# A nanobody against a bacterial XRE family transcriptional regulator

The target, an XRE family regulator or one domain of it: MSRELQNSPDILARAFGDVLRSVRKERGLSQEELGDESGYHRTYVSLLERGLKSPSLQTIFQLAHALNTPPSKLLADVEGVMREMTP

The starting nanobody: QVQLVETGGGLVQPGGSLRLSCTASGFTYSVRLKTWYRQAPGKQRELVAVISSSGDLINYTDSVRGRFTISRDNTKNMVYLQMNSLKPEDTAVYYCNVLGSDSWGQGTQVTVSS

Folding the sequences together gives this model.
Amino acid sequence: MSRELQNSPDILARAFGDVLRSVRKERGLSQEELGDESGYHRTYVSLLERGLKSPSLQTIFQLAHALNTPPSKLLADVEGVMREMTP
Amino acid sequence: QVQLVETGGGLVQPGGSLRLSCTASGFTYSVRLKTWYRQAPGKQRELVAVISSSGDLINYTDSVRGRFTISRDNTKNMVYLQMNSLKPEDTAVYYCNVLGSDSWGQGTQVTVSS
């Protein structure tokens, strides 16, 4: 798992997905509840969290607002995951 | 807000094993990405192993790959570092930390010597 991830062509999508899942769980939201609050279907939230889709800027803002967190903080956390995973 | 407690260190012979444990309190940080670091005397703190919130992303520094295993149990808010085939160069104070925290615990001493 970890070795294949280091060679993944889209580690950014995986890092975003990890942060998104982390913040959602911290807020006590299901994927369906986050979808409802952000205007996206649960399936799309699941794809994002698994790193299988890359979010647009608008998607990032809508999700951050639904999570009651600044988009800038969400992206800072994504940068942090990237740094830790690719030293 | 986050309190970090590292346990499980000790004195072992080369080739021995230890299992470190990390407890992170503060509900907001319990599911975040966690990293083990180590610091030998006179050296800078270095990354050893990292595990994402879900456990799906894991990385190791090259010198420990194949010998150390990071894992987590989110139901207990615990992160572990299983250290096998220990070498004298693994001697250090080991720290855990969580993504976004600039607070550090006291660490746990690992000493590998004959």

The site is a largely helical surface, with the target's Arg14, Asp18, Arg21, Ser22 and Glu26 along one stretch and Asp77, Val81, Glu84 and Met85 along another. The nanobody meets it mainly through its CDR1 and CDR2 loops. Numbering is sequential along each chain, not by an antibody scheme.

Every structure and binding effect here is a computational prediction, and nothing rests on experiment. Each trial mutates the binder and is compared with the baseline, the best design so far.

## The loops facing Asp18 and Glu26

What do Ser53Pro and Asp56Gly do to CDR2? The variant comes out ahead in the prediction and becomes the baseline. Position 53 trades hydrogen bonds with the target's Asp18 for packing against Val81. Asp56 only grazed the target, whereas Gly56 bonds to Asp18 through its backbone, and the binder's Ser54 gains contacts with Asp18 and Ser22. Removing a negative charge near Asp18 may help, though neither mutation is tested alone. Elsewhere, the binder's Arg32 loses its salt bridge to Glu26, and its Tyr37 loses a hydrogen bond to Glu84.

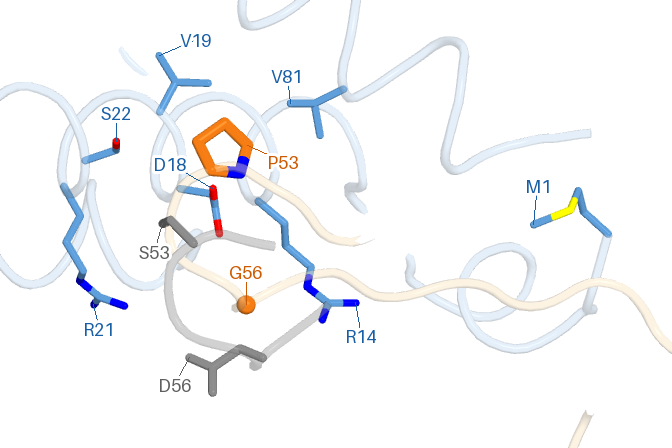
Ser53Pro and Asp56Gly near the target's Asp18 and Val81, with old side chains gray, new ones orange and target residues blue. Only one of the repeated predictions is pictured each time, with dashes for its possible hydrogen bonds; the text follows the consensus of the predictions, so the two can differ.

How does Arg32Tyr fare in CDR1? It is expected to hurt badly, so arginine stays. Arg32 forms a salt bridge with the target's Asp77, which neutral tyrosine cannot do, and the variant has no reliable docked position.

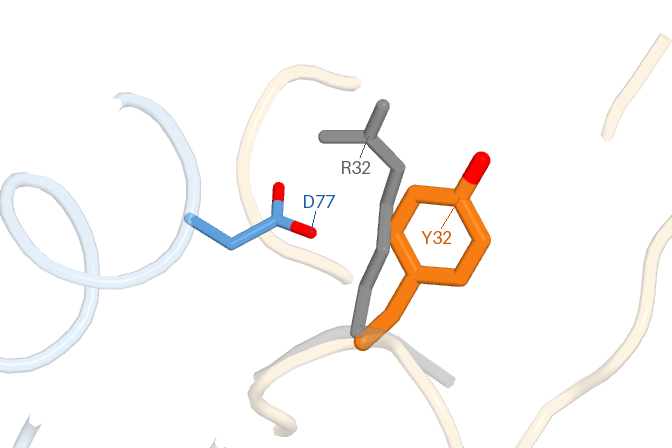
Arg32Tyr beside the target's Asp77.

What about Tyr29Ser, Ser30Thr and Ser54Ala together? This design is more likely to bind, by the model, and all three are kept. Tyr29 lay against the target's Glu26, Arg27, Thr69 and Lys73; the smaller serine hydrogen-bonds to Glu26, while Thr30 retains a backbone bond there. Ala54 gives up serine's bonds to the target backbone, but keeps its own backbone bond to Asp18 and nestles against Asp18, Arg21 and Ser22. The binder's Arg32 loses its bridge to Asp77, so that bridge alone may not explain the previous trial.

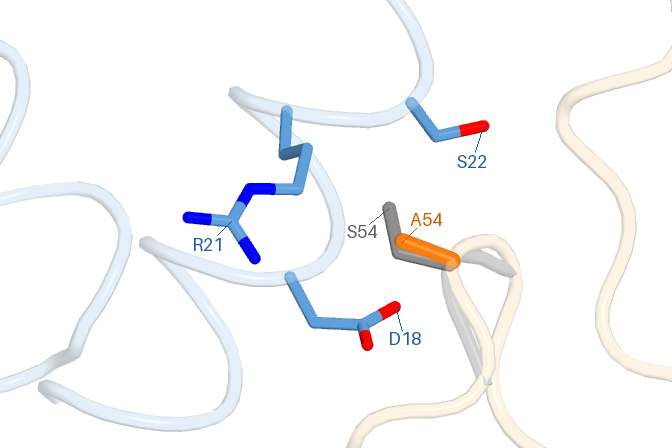
Ser54Ala with the target's Asp18, Arg21 and Ser22.

## The patch around Val81, Glu84 and Met85

What follows from Pro53Lys with Asn59Tyr? The pair falls far behind in the prediction and is dropped. Pro53 rested on the target's Val81, while Asn59 only brushed Glu84 and Met85. The model cannot place the variant with confidence. A charged, flexible lysine may suit Val81 poorly, but the tyrosine could also be responsible.

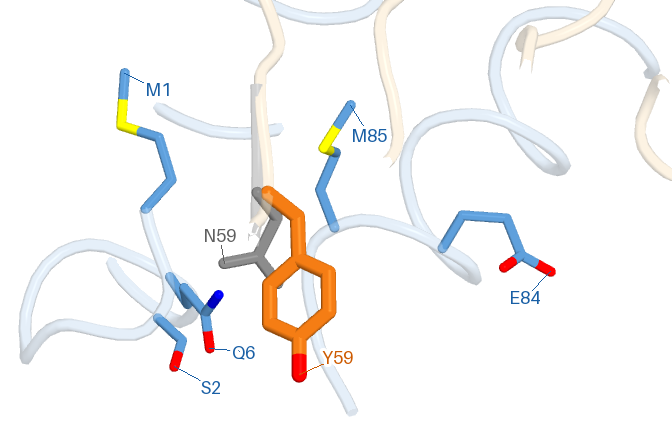
Asn59Tyr, overlaid on the earlier design's pose, near the target's Ser2, Glu84 and Met85.

How do Leu33Val, Ile58Thr and Leu99Asn compare? They are expected to help, and make the new baseline. Val33 keeps leucine's packing on the target's Val81 and Glu84, and position 58 remains marginal. In CDR3, position 99 shifts from the target's Gly80 to Glu84, where a polar side chain seems a reasonable neighbour. The binder's Leu57 loses touch with Met85. These modest shifts do not clearly explain the gain.

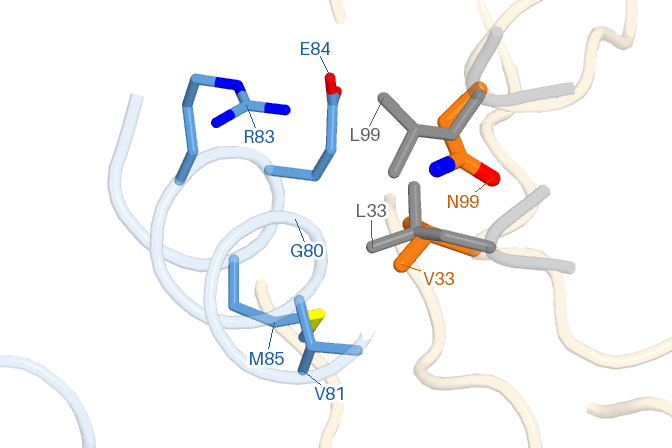
Leu33Val and Leu99Asn near the target's Gly80, Val81 and Glu84.

## Binder position 52 and its surroundings

Where do Ser52Tyr, Pro53Asn and Asn99Tyr lead? By the model, the variant is much less likely to bind, and it is set aside. The old residues supplied a hydrogen bond to the target's Asp18 and packing on Val81 and Glu84, respectively. No dependable complex emerges, so crowding by the new rings is only a guess.

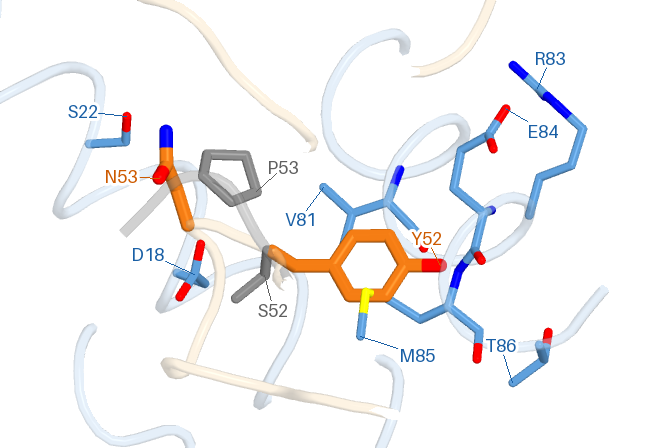
Ser52Tyr and Pro53Asn, overlaid on the earlier pose, near the target's Asp18, Val81 and Met85.

And Val50Leu, Ser52Arg and Gly55Ile? They are expected to hurt greatly and are not kept. Val50 touched the target's Met85, while Ser52 and the Gly55 backbone bonded to Asp18. Arginine could in principle pair with aspartate, but all three replacements need more room, and the docking becomes uncertain.

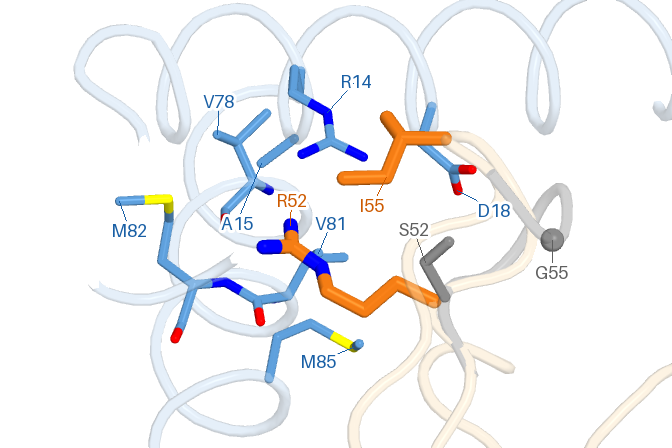
Ser52Arg and Gly55Ile, overlaid on the earlier pose, near the target's Arg14, Asp18 and Met85.

What is the effect of Thr30Trp, Val33Pro and Ser52His? The design lands far behind in the prediction, leaving the baseline unchanged. Thr30 bonded to the target's Glu26 through both backbone and side chain, Val33 lay on Val81 and Glu84, and Ser52 bonded to Asp18. With both loops altered and no credible pose, the blame cannot be divided.

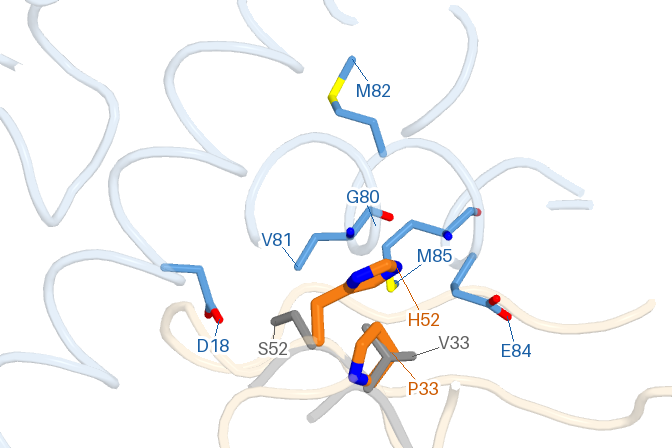
Ser52His and Val33Pro, overlaid on the earlier pose, near the target's Asp18, Val81 and Glu84.

How does the model treat Ser52Lys, Ala54Glu and Asn59Phe? It finds them far less likely to bind, and they are discarded. No settled pose remains. Replacing Ala54 with glutamate could put like charge beside the target's Asp18, Ser52's hydroxyl is gone, and phenylalanine lacks the amide of Asn59, which in this baseline bonds to the backbone of the target's Ser2 and Met85.

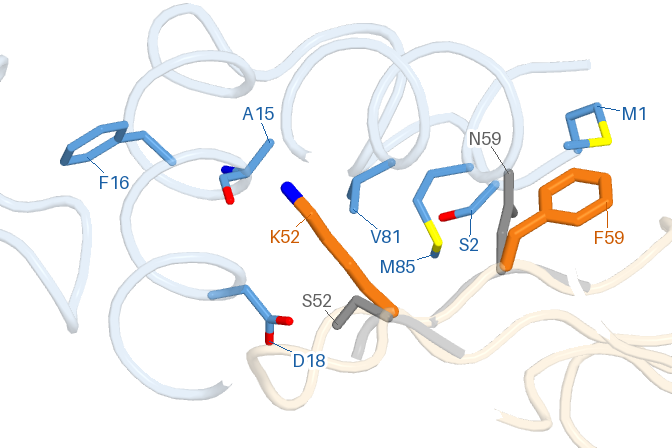
Asn59Phe and Ser52Lys, overlaid on the earlier pose, near the target's Ser2, Asp18 and Met85.

What of Ser29Val, Ser52Asn and Gly55Thr? A large setback is predicted, so the baseline stands. The old residues all made hydrogen bonds, Ser29 to the target's Glu26 and the others to Asp18. Valine has no hydroxyl, and threonine may resist a turn that glycine allows, though the binder's placement is too uncertain to check.

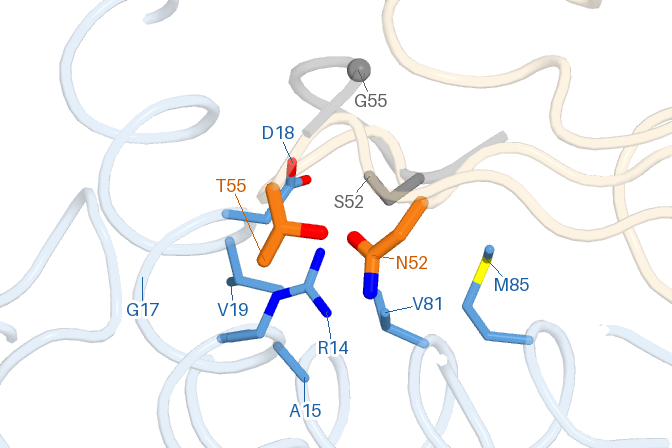
Ser52Asn and Gly55Thr, overlaid on the earlier pose, near the target's Arg14, Ala15 and Asp18.

## Between Asp18 and Val81

What happens when Pro53Ser alone restores the starting residue? It comes out far behind in the prediction, with no trustworthy pose, and proline stays. Pro53 packs on the target's Val81 and restricts the loop's backbone. Serine bonded to Asp18 in the starting design, so the altered loop seems to have come to depend on proline's shape or rigidity.

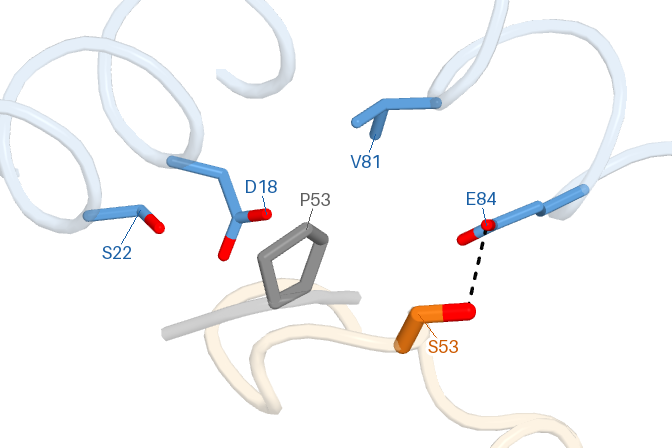
Pro53Ser among the target's Asp18, Ser22, Val81 and Glu84.

What if Pro53Ser comes with Thr30Ser and Val33Ala? This too is expected to hurt severely and is dropped. The mutations trim side chains that met the target's Val81, Glu26 and Glu84, and the model finds no firm arrangement. Since Pro53Ser does that alone, we learn little about its companions.

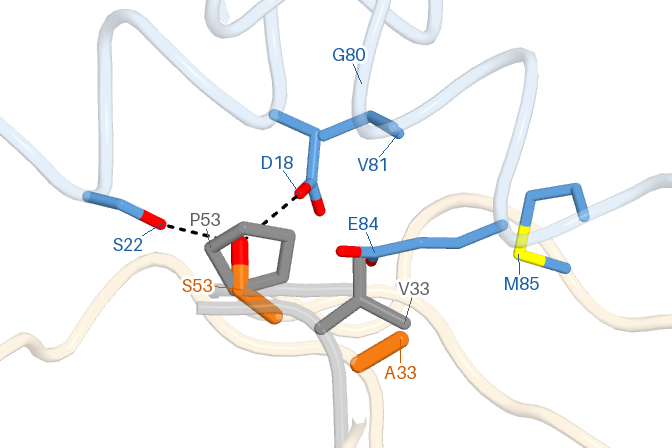
Pro53Ser and Val33Ala near the target's Asp18, Val81 and Glu84.

How do Thr30Asn, Val33Ile and Leu57Ala perform? The variant is much less likely to bind, by the model, and is not retained. Leu57 covered the target's Ile11, Arg14 and Ala15, which alanine is probably too short to do. But the contacts with Glu26 and Val81 may also be disturbed, and the pose is unresolved.

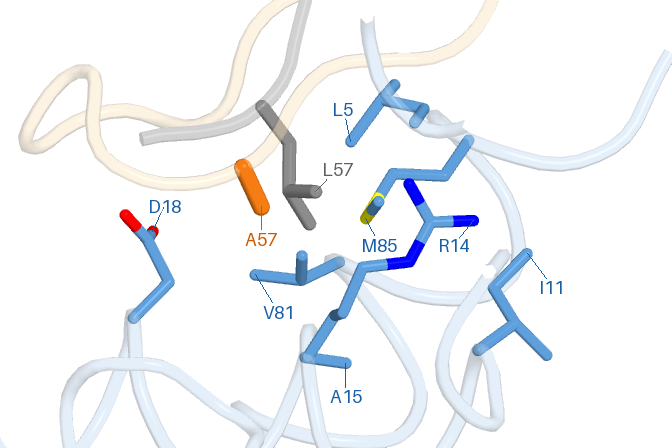
Leu57Ala near the target's Ile11, Arg14 and Ala15.

What does Ser52Asn do by itself? It finishes far behind in the prediction, so serine remains. Ser52 both touches and hydrogen-bonds to the target's Asp18. Asparagine can also donate hydrogen bonds, yet the complex loses its definition, suggesting that this spot needs serine's particular size and geometry.

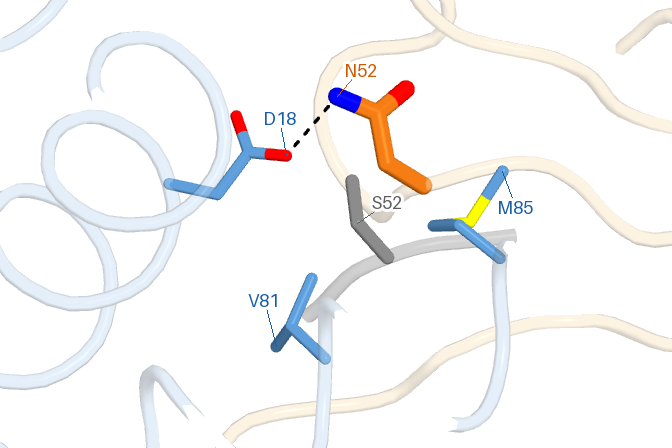
Ser52Asn with the target's Asp18, Val81 and Met85.

## The base of CDR1 and the tip of CDR2

What difference does Lys34Met make? It is expected to help and joins the baseline. Neither residue makes steady contact with the target, but the binder's neighbouring Val33 now also reaches Met85. An uncharged, hydrophobic side chain may support the loop better from within, although the contacts cannot establish that.

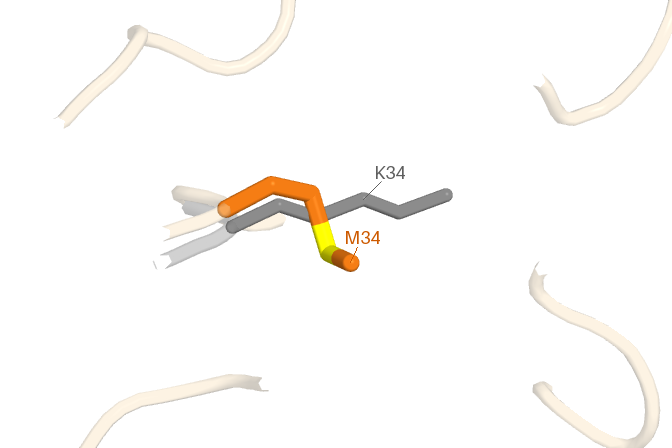
Lys34Met, with no target residue close enough to be drawn.

And Ala54Trp? It comes out behind in the prediction, and alanine is retained. Tryptophan keeps the backbone bond to the target's Asp18 and the contact with Arg21, but exchanges packing on Asp18 and Ser22 for Lys25. The binder's Gly56 gains a backbone bond to Arg14, while its Ser29 loses the bond to Glu26 and its Val31 leaves Val23. The large ring may nudge CDR1 away.

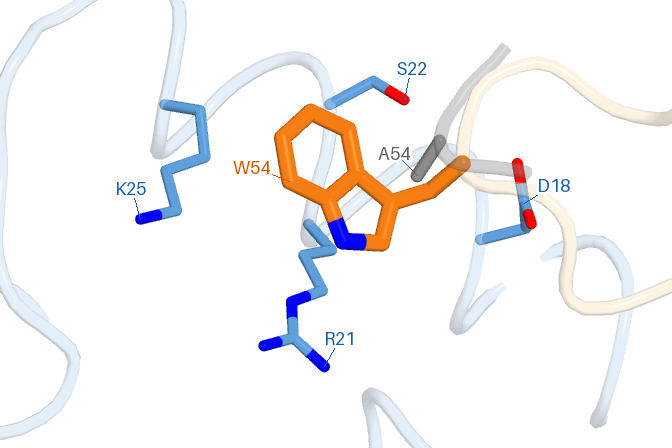
Ala54Trp with the target's Asp18, Arg21, Ser22 and Lys25.

What comes of Val33Ala, Pro53Ser and Ala54Ser? The model rates the design far less likely to bind, and it is passed over. These residues packed on the target's Val81, Glu84 and Met85 and around Ser22. No convincing pose survives, which fits the earlier result for Pro53Ser alone.

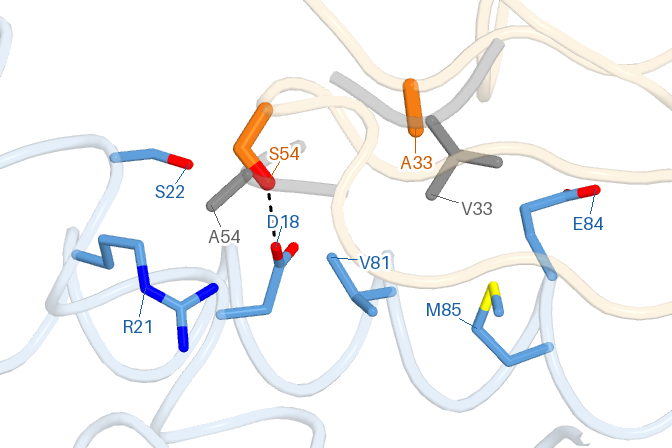
Ala54Ser and Val33Ala near the target's Asp18, Ser22, Val81 and Met85.

How do Ser52Pro, Gly56Phe and Leu57Asn turn out? They are expected to hurt heavily and are not adopted. Here a pose does remain. Pro52 touches the target's Asp18 and Met85 but cannot donate serine's hydrogen bond. Phe56 keeps the backbone bond to Asp18 and adds packing on Arg21, while Asn57 holds Arg14 but loses Ala15. The binder's Val31 also leaves Ser22 and Val23. The new packing apparently cannot offset the losses.

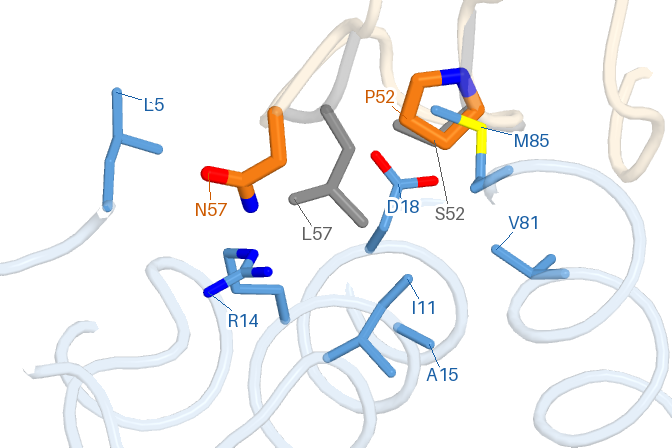
Leu57Asn and Ser52Pro near the target's Arg14, Ala15, Asp18 and Met85.

## The whole interface

The best design is the baseline reached with Lys34Met, which also carries Tyr29Ser, Ser30Thr, Leu33Val, Ser53Pro, Ser54Ala, Asp56Gly, Ile58Thr and Leu99Asn. It is far ahead of the start in the prediction, with a confidently modelled interface.

Its sequence: QVQLVETGGGLVQPGGSLRLSCTASGFTSTVRVMTWYRQAPGKQRELVAVISPAGGLTNYTDSVRGRFTISRDNTKNMVYLQMNSLKPEDTAVYYCNVNGSDSWGQGTQVTVSS

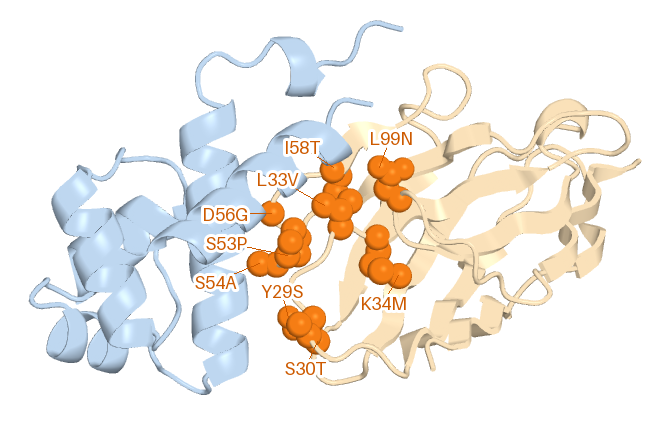
The final complex, with the target pale blue, the binder pale orange and side chains that differ from the start as orange spheres.

The predictions favor a compact CDR2 around the target's Asp18, with hydrogen bonds from serine at binder position 52 and from the backbone of Ala54, Gly55 and Gly56. They favor proline at 53 against Val81 and methionine at 34, away from the contact surface. Modest hydrophobic side chains complete the fit: the binder's Val31 on Ser22, Val23 and Asp77, Val33 on Val81, Glu84 and Met85, Val50 on Met85, and Leu57 on Arg14 and Ala15. At the edges, the binder's Ser29 and Thr30 bond to Glu26, Asn59 bonds to the Met85 backbone, and Asn99 meets Glu84.

Single mutations argue against tyrosine at 32, asparagine at 52, serine at 53 and tryptophan at 54. Bulk at 52 or 55 and a shorter side chain at 57 also look risky, though that evidence comes from combined mutations. Above all, the predictions favor small, well-placed side chains that let the CDR2 backbone reach the target's Asp18.